Designing a minibinder against an archaeal Holliday junction resolvase

Target, a Holliday junction resolvase from Archaea: MGVDYERELKKLLEGDMAQLARMKKTCDAHECAGFEVMESFPFMVIRGAGSFGTDLVALRGELSFPIEVKSSIHPKIYLSQPRLKEQLEMFLEDCIRANTFPIYAFRLKGRKGDPWRVFTIELEGLRYFSRILNRKIPSLRETPGGNYVMEWSQGMPLSDLLREIGRICSSVG

Starting binder: ESMELVIYRAQIRKLKRQLKVLAKTNPDARKLDRKVKKYQKKVKKMKNSKKNKKKGKKYVKELMREYERIEEKIAQ

Structure prediction before any mutation:
């Protein structure tokens, strides 16, 4: 019986109080402050229908983004598959057309504290809040063969991303 | 082909679409549209190398900056 980490992330972003309480149990004060932002500034989150690059879509006013969810017991994941470049090109074109950017969310299994790290792909021409986040979130690292790799320790903690979102949402007063 | 070059081509295509309507009535947008088409051809021919990745990024940044200037003028 596996754990549904997509559901975990969905509920966190929706500001679900029970899910936030469970996540905060092993978190330090800094991490807790980040997750608590979702109590004030939650997203509307929709599950994708198996579309490439989109397990979840997080929606708010001028700030929305698709999310791809990965989980592993190992702190490193290679993103390599047949036709990755073709699929990614089509997906990124959709993101660019919609003035948004992708989030890659890596859940490390068995980790105390904030187990989530986020990554993105660097895009030019984003505006306002999307530009701010796209610049702050570390980009996936491209291998020499043209694939991507995620190392958990190199990602931005989810709690830090949520704190930044809180700053953004508070400034739109 | 590197993913960076794929991204740059996609971003240039976005600008081309955004300029399609504006270029009908705005001379600055018409000039930018011609430059976008020129740079699109250049980036499409690029082979995967560190030099071409830098050049492609520079082209995209230049085009985006020029587009932003046009938007600022319209907003005034």
């Amino acid at each position: 019986m596996g754990v549904d980490y997509e559901r975990e992330l969905k509920k966190l972003l929706e500001g679900d109080m029970a899910q936030l309480a469970r996540m905060k149990k092993t978190c330090d004060a800094h991490e807790c402050a980040g997750f608590e932002v979702m109590e004030s500034f939650p997203f509307m989150v929709i599950r994708g229908a198996g579309s490439f690059g989109t397990d979840l879509v997080a929606l708010r006013g001028e700030l929305s983004f698709p999310i791809e969810v990965k989980s592993s017991i190992h702190p490193k994941i290679y993103l390599s598959q047949p036709r990755l470049k073709e699929q990614l090109e089509m997906f990124l074109e959709d993101c660019i057309r919609a003035n948004t950017f992708p989030i890659y969310a890596f859940r490390l299994k068995g980790r105390k504290g904030d187990p989530w790290r986020v990554f993105t792909i660097e895009l030019e021409g984003l505006r306002y809040f999307s530009r701010i986040l796209n610049r702050k979130i570390p980009s996936l690292r491209e291998t020499p063969g043209g694939n991507y790799v995620m190392e958990w320790s190199q990602g931005m903690p989810l709690s830090d991303l949520l704190r930044e979102i809180g700053r953004i949402c508070s400034s739109v007063g | 082909e590197s993913m960076e070059l794929v991204i740059y081509r996609a971003q240039i295509r976005k600008l081309k679409r955004q300029l399609k309507v504006l270029a009908k009535t705005n001379p600055d947008a018409r000039k930018l549209d011609r430059k976008v088409k020129k740079y699109q051809k250049k980036v499409k021919k690029m082979k995967n190398s560190k030099k071409n990745k830098k050049k492609g990024k520079k082209y995209v940044k230049e085009l985006m900056r020029e587009y932003e200037r046009i938007e600022e003028k319209i907003a005034q």

All structures and effects on binding described here come from computational prediction, and none has been measured in a laboratory.

Variant 1. What does Lys57→Leu, in the binder's third helix, do to the starting design? That design is the first incumbent, meaning the best so far. It has no reliable placement on the target, so no contacts can be assigned to Lys57. Result: Predicted affinity decreases, and the edit is dropped. The variant cannot be placed reliably either, so no contact explains the cost of trading this positive charge for a hydrophobic side chain.

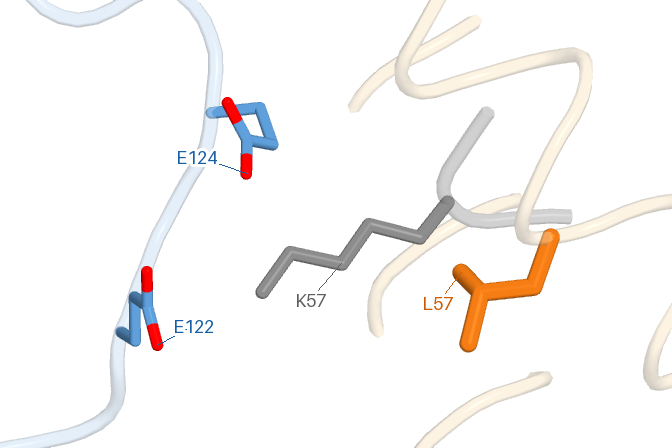
Lys57→Leu near target Glu122 and Glu124, with the old side chain in gray, the new one in orange and target residues in blue. Throughout, dashed lines are the polar contacts of just the one model drawn; the text counts only contacts that most of the models share.

Variant 2. How does the binder fare with Arg17→Gln in helix 1 and Glu71→Tyr in helix 3? Neither original residue has a known partner at this stage. Result: The pair is disfavored by the calculation, and the incumbent stays. Two charges are gone, but the binding position remains uncertain and neither edit can be blamed individually.

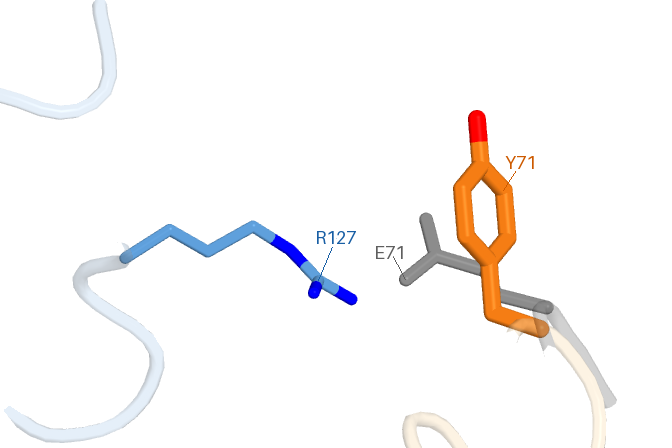
Glu71→Tyr, shown with target Arg127.

Variant 3. What follows from Glu4→Trp in helix 1 and Lys61→Tyr in helix 3? Both put aromatic rings in place of charged groups whose contacts are undefined. Result: Predicted affinity is about the same, and the starting design remains the incumbent. Even with the added aromatic surface, the binder finds no dependable position on the target.

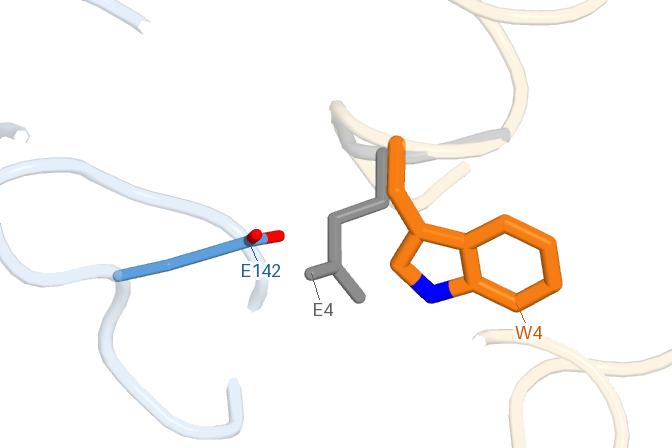
Glu4→Trp, shown with target Glu142.

Variant 4. What is the effect of Ile7→Thr in helix 1 together with Glu71→Trp in helix 3? Again, the old residues have no assignable contacts. Result: This variant underperforms in silico and is set aside. One side chain becomes smaller and more polar, the other bulky and neutral, but without a trustworthy complex the cause stays open.

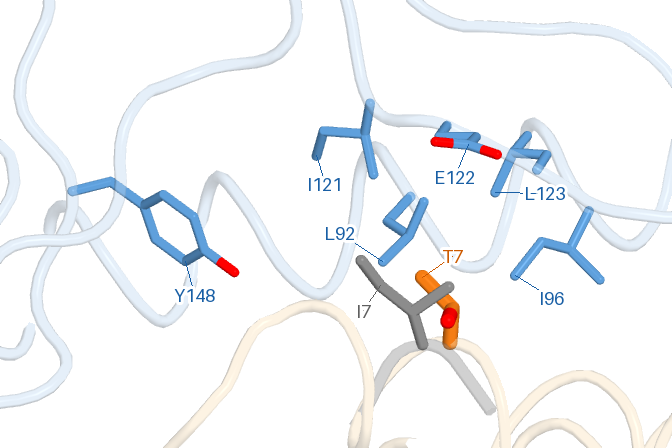
Ile7→Thr among target residues including Leu92, Ile96, Ile121 and Tyr148.

Variant 5. How does the design respond to Met64→Tyr in helix 3? The methionine has no defined partner in the incumbent. Result: Predicted affinity increases greatly, and this variant becomes the incumbent. The binder now has a defined position, with Tyr64 lying against Glu124 and Gly125 in a target loop. As the only edit, the tyrosine earns the credit. Glycine leaves the loop's backbone accessible, and a flat, rigid ring probably rests there better than a flexible methionine.

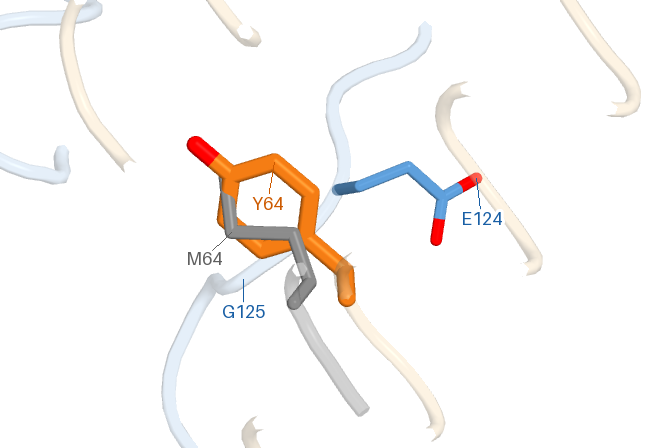
Met64→Tyr beside target Glu124 and Gly125.

Variant 6. What comes of Arg9→Lys in helix 1, where the arginine makes no consistent contact with the target? Result: The calculation favors neither version, so Arg9 stays. The lysine likewise has no regular partner, and keeping the same charge outside the interface plausibly matters little. Elsewhere, binder Val6 meets target Glu89 and binder Glu71 forms a salt bridge with target Arg127, without a net benefit.

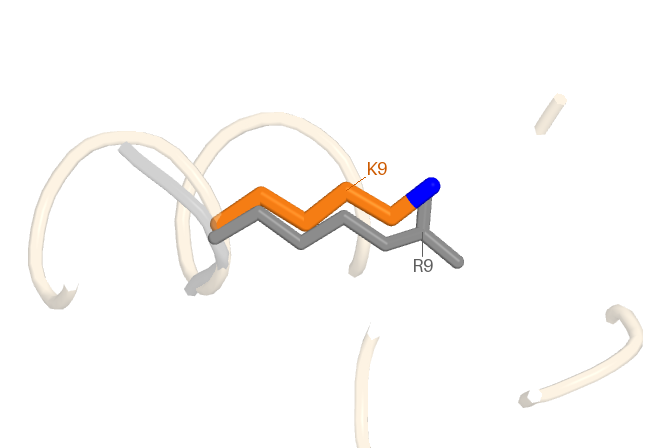
Arg9→Lys, with no target residue near enough to be drawn.

Variant 7. What happens with Glu4→Ala and Lys14→Asn, both in helix 1? Glu4 hydrogen-bonds through its backbone to target Glu142, while its side chain lies against that same acidic residue. Lys14 touches target Ile96 and hydrogen-bonds to target Asn99. Result: The modelled interface improves, and both edits enter the incumbent. Ala4 keeps the backbone bond without bringing two negative charges together, while Asn14 keeps the Ile96 contact but not the bond to Asn99. Binder Val6 gains contact with target Glu89, binder Asn48 bonds to the backbone of target Pro144, and binder Lys61 loses a salt bridge to target Glu122. Relief of charge repulsion is a plausible contributor, though this variant cannot separate the two edits.

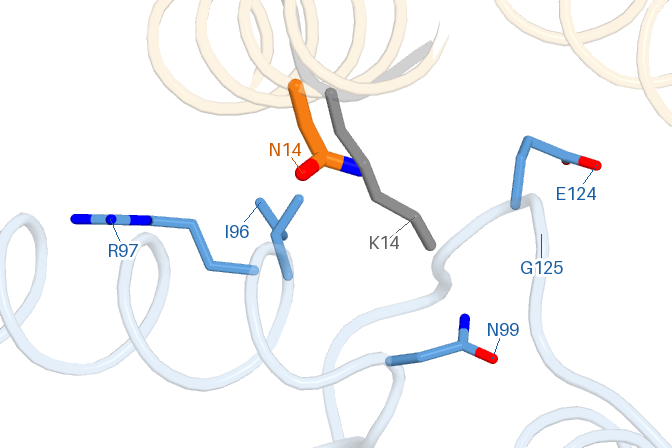
Lys14→Asn, shown with target Ile96, Arg97, Asn99, Glu124 and Gly125.

Variant 8. What do two leucines in helix 1, Ala10→Leu and Gln18→Leu, change? Ala10 only grazes target Glu93 and Ile96, and Gln18 has no lasting target contact. Result: The variant outperforms the incumbent in silico and replaces it. Leu10 nestles against Glu89, Leu92, Glu93 and Ile96 on a target helix, whereas Leu18 stays out of the interface. Binder Gln11 gains contact with target Glu124. Meanwhile, binder Met3 loses its contact with target Glu89 and its backbone bond to target Gly146, and binder Ile7 parts from target Tyr148. Leu10 probably fills space that alanine left empty, although a contribution from Leu18, perhaps through helix stability, cannot be excluded.

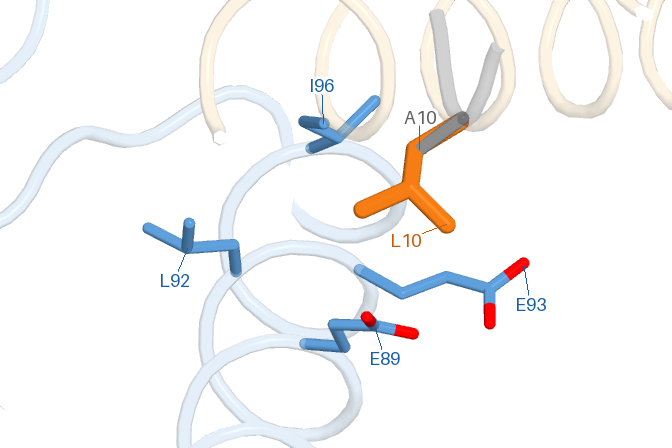
Ala10→Leu beside target Glu89, Leu92, Glu93 and Ile96.

Variant 9. How do Val36→Thr in helix 2 and Lys61→Arg in helix 3 affect the design? Val36 has no regular target partner, and Lys61 rests against target Glu124. Result: Predicted affinity is essentially unchanged, and neither edit is kept. Thr36 remains outside the interface. Arg61 keeps the packing and forms salt bridges with target Glu122 and Glu124, but it also approaches target Arg135. Repulsion from that positive neighbor may offset the new attractions.

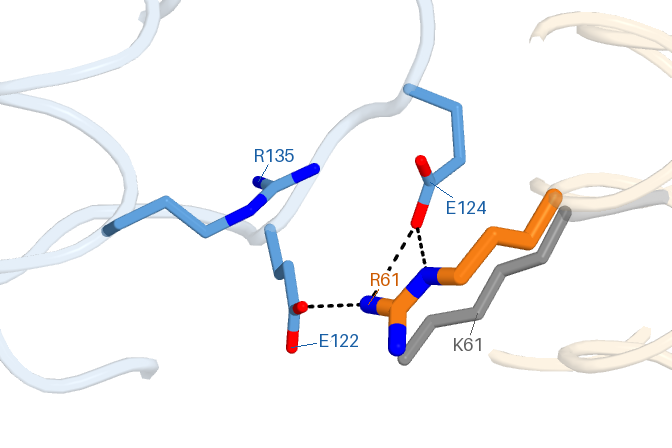
Lys61→Arg, shown with target Glu122, Glu124 and Arg135.

Variant 10. What is the effect of Ala4→Lys in helix 1 with Arg34→Lys in helix 2? The backbone of Ala4 bonds to target Glu142, while Arg34 has no stable contact with the target. Result: The variant performs on a par with the incumbent in silico and is not adopted. Lys34 gains no partner. Lys4 merely brushes Glu142, with neither the backbone bond nor a salt bridge, which suggests that an opposite charge nearby offers little unless the groups actually pair.

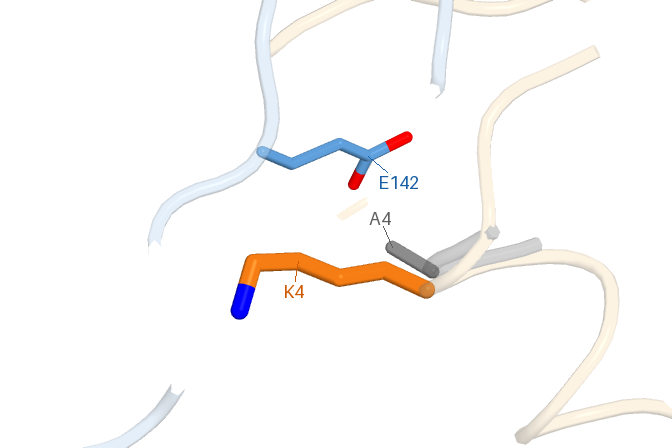
Ala4→Lys next to target Glu142.

Variant 11. How does the binder fare with Glu1→Trp at its N-terminus and Arg13→Met in helix 1? Glu1 makes glancing contact with target Lys85 and Gly146. Arg13 lies along target Glu93 and forms a salt bridge with it. Result: Predicted affinity is lower, so the incumbent stands. Trp1 leans on Lys85, but Met13 hardly reaches Glu93 and cannot pair with its charge. The lost salt bridge is the likeliest cause, though the tryptophan may share the blame.

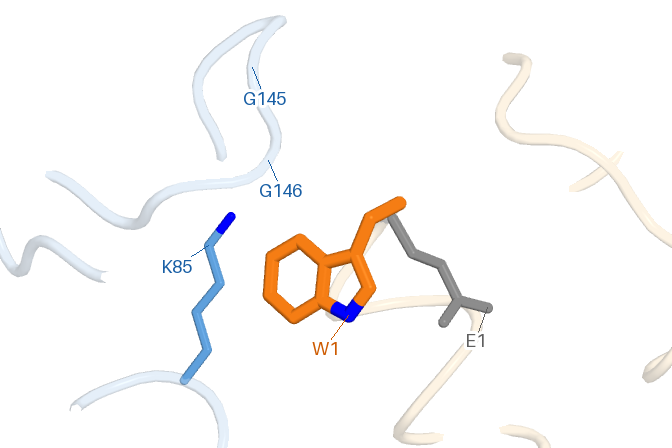
Glu1→Trp near target Lys85, Gly145 and Gly146.

Variant 12. What does Val36→Thr do by itself? This helix 2 valine has no persistent contact with the target. Result: The modelled interface neither improves nor deteriorates appreciably, and Val36 is retained. Threonine has a similar shape and also finds no target partner. Its apparent neutrality suggests that Lys61→Arg in variant 9 is close to neutral too.

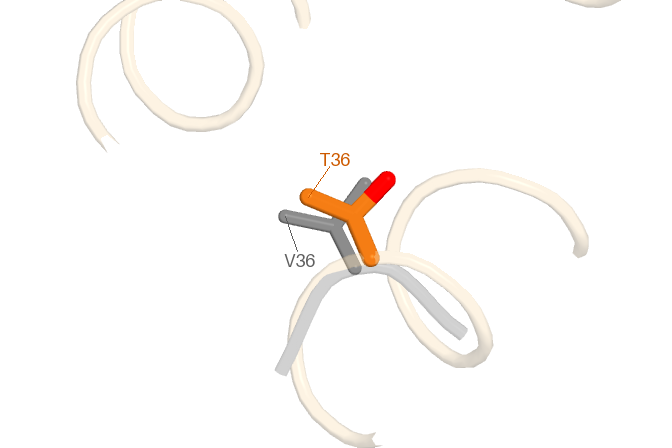
Val36→Thr, with no target residue within drawing distance.

Variant 13. What follows from Asn14→Lys, which restores the starting residue at this helix 1 position? Asn14 sits against target Ile96. Result: The calculation disfavors the reversal, and Asn14 stays. Lys14 still touches Ile96 and adds hydrogen bonds to its backbone and to target Asn99. Binder Met3 regains target Glu89 and Gly146, and binder Ile7 meets target Ile121, but binder Leu10 loses target Glu89. The contacts do not readily explain the outcome, though confining a long, charged side chain may cost more than its bonds return. This single edit suggests that Asn14 also contributes to the gain in variant 7.

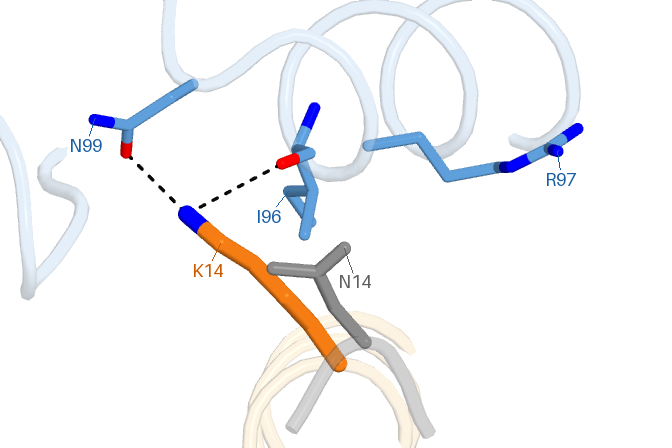
Asn14→Lys beside target Ile96, Arg97 and Asn99.

Variant 14. What comes of Ile7→Asn in helix 1 and Lys61→Asn in helix 3? Ile7 contacts target Leu92, and Lys61 contacts target Glu124. Result: Predicted affinity stays roughly level, leaving the incumbent in place. Both asparagines preserve those contacts and add hydrogen bonds, Asn7 to the backbone of target Glu122 and Asn61 to Glu124. Binder Met3 and Asn48 also bond to the target backbone, at Gly146 and Pro144 respectively. However, binder Leu10 loses target Glu89 and Ile96, and binder Gln11 no longer lies against Glu124. The polar gains and packing losses may cancel.

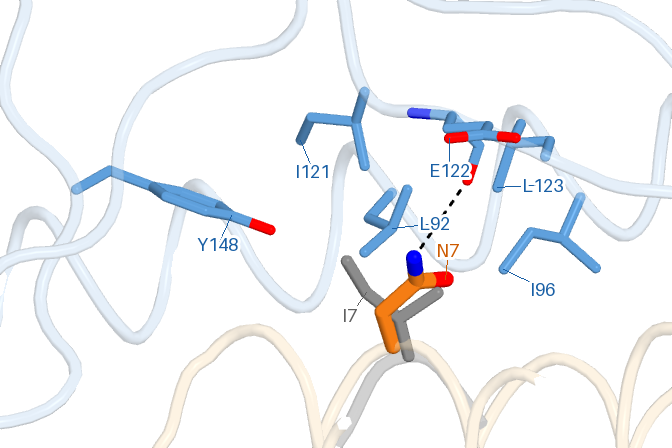
Ile7→Asn among target residues including Leu92, Ile96, Glu122 and Tyr148.

Variant 15. How does the design respond to Met3→Phe and Arg17→Tyr in helix 1? Met3 fits against target Leu88, Glu142 and Tyr148, and its backbone bonds to Glu142. Arg17 lies against target Arg97, despite their shared charge, and hydrogen-bonds to its backbone. Result: The modelled interface deteriorates, and both edits are discarded. Phe3 keeps Leu88, Tyr148 and the backbone bond, and trades packing against Glu142 for target Lys85, Gly146 and Asn147. Binder Ile7 also reaches target Ile121. Tyr17 still touches Arg97 but loses the hydrogen bond. That loss may outweigh the relief of repulsion, or the rigid phenylalanine may fit less well than methionine.

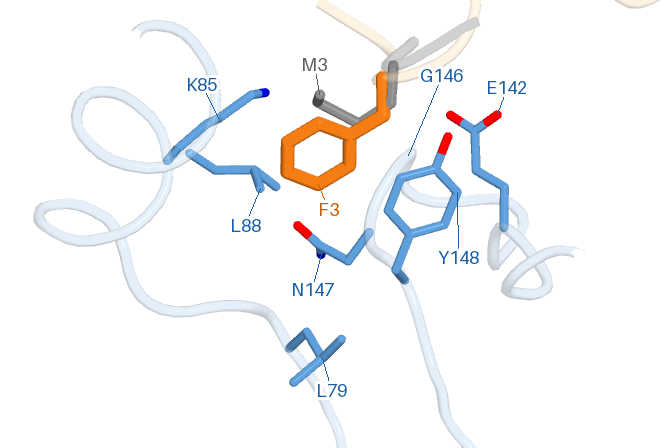
Met3→Phe among target residues including Lys85, Leu88, Glu142 and Tyr148.

The best design overall is variant 8, which carries Glu4→Ala, Ala10→Leu, Lys14→Asn, Gln18→Leu and Met64→Tyr. Its predicted affinity is far higher than that of the start, and its interface is modelled with confidence.

Final binder: ESMALVIYRLQIRNLKRLLKVLAKTNPDARKLDRKVKKYQKKVKKMKNSKKNKKKGKKYVKELYREYERIEEKIAQ

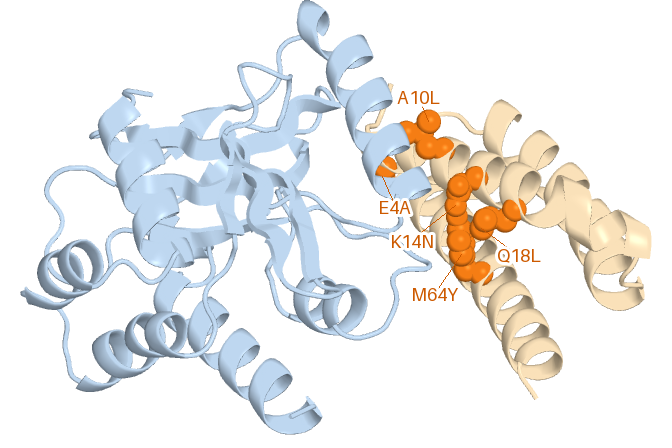
The whole final complex, with the target in pale blue, the binder in pale orange and side chains that differ from the start as orange spheres.

The predictions favor a binder that engages this target with helices 1 and 3. The clearest preference is for tyrosine at binder position 64, lying on the target loop at Glu124 and Gly125. Binder Val60 and Lys61 also rest against Glu124, with arginine or asparagine apparently tolerated at position 61. Around them, binder Lys57, Glu68 and Glu71 form salt bridges with target Glu122, Arg131 and Arg127, respectively. Variants that remove the charge at position 57 or 71 are disfavored, though all precede a defined complex, and those at 71 carry a second edit.

On helix 1, the favored design presents a hydrophobic stripe of Met3, Val6, Ile7 and Leu10 to the target helix from Leu88 to Ile96, with Met3 also reaching target Tyr148. Position 7 appears to accept a hydrogen-bonding asparagine as well. Polar binder residues border the stripe: Ser2 bonds to target Glu142, Arg13 pairs with target Glu93, and Gln11 and Arg17 bond to the target backbone at Glu124 and Arg97. A small, neutral residue suffices at position 4, and asparagine is preferred to lysine at position 14.

On the evidence of paired edits, the calculations argue against placing an acid beside target Glu142, giving up the polar bonds of binder Arg13 and Arg17, or adding bulky rings at binder positions 1 and 3. Conservative edits away from the interface offer little, and extra hydrogen bonds or salt bridges do not by themselves ensure higher predicted affinity.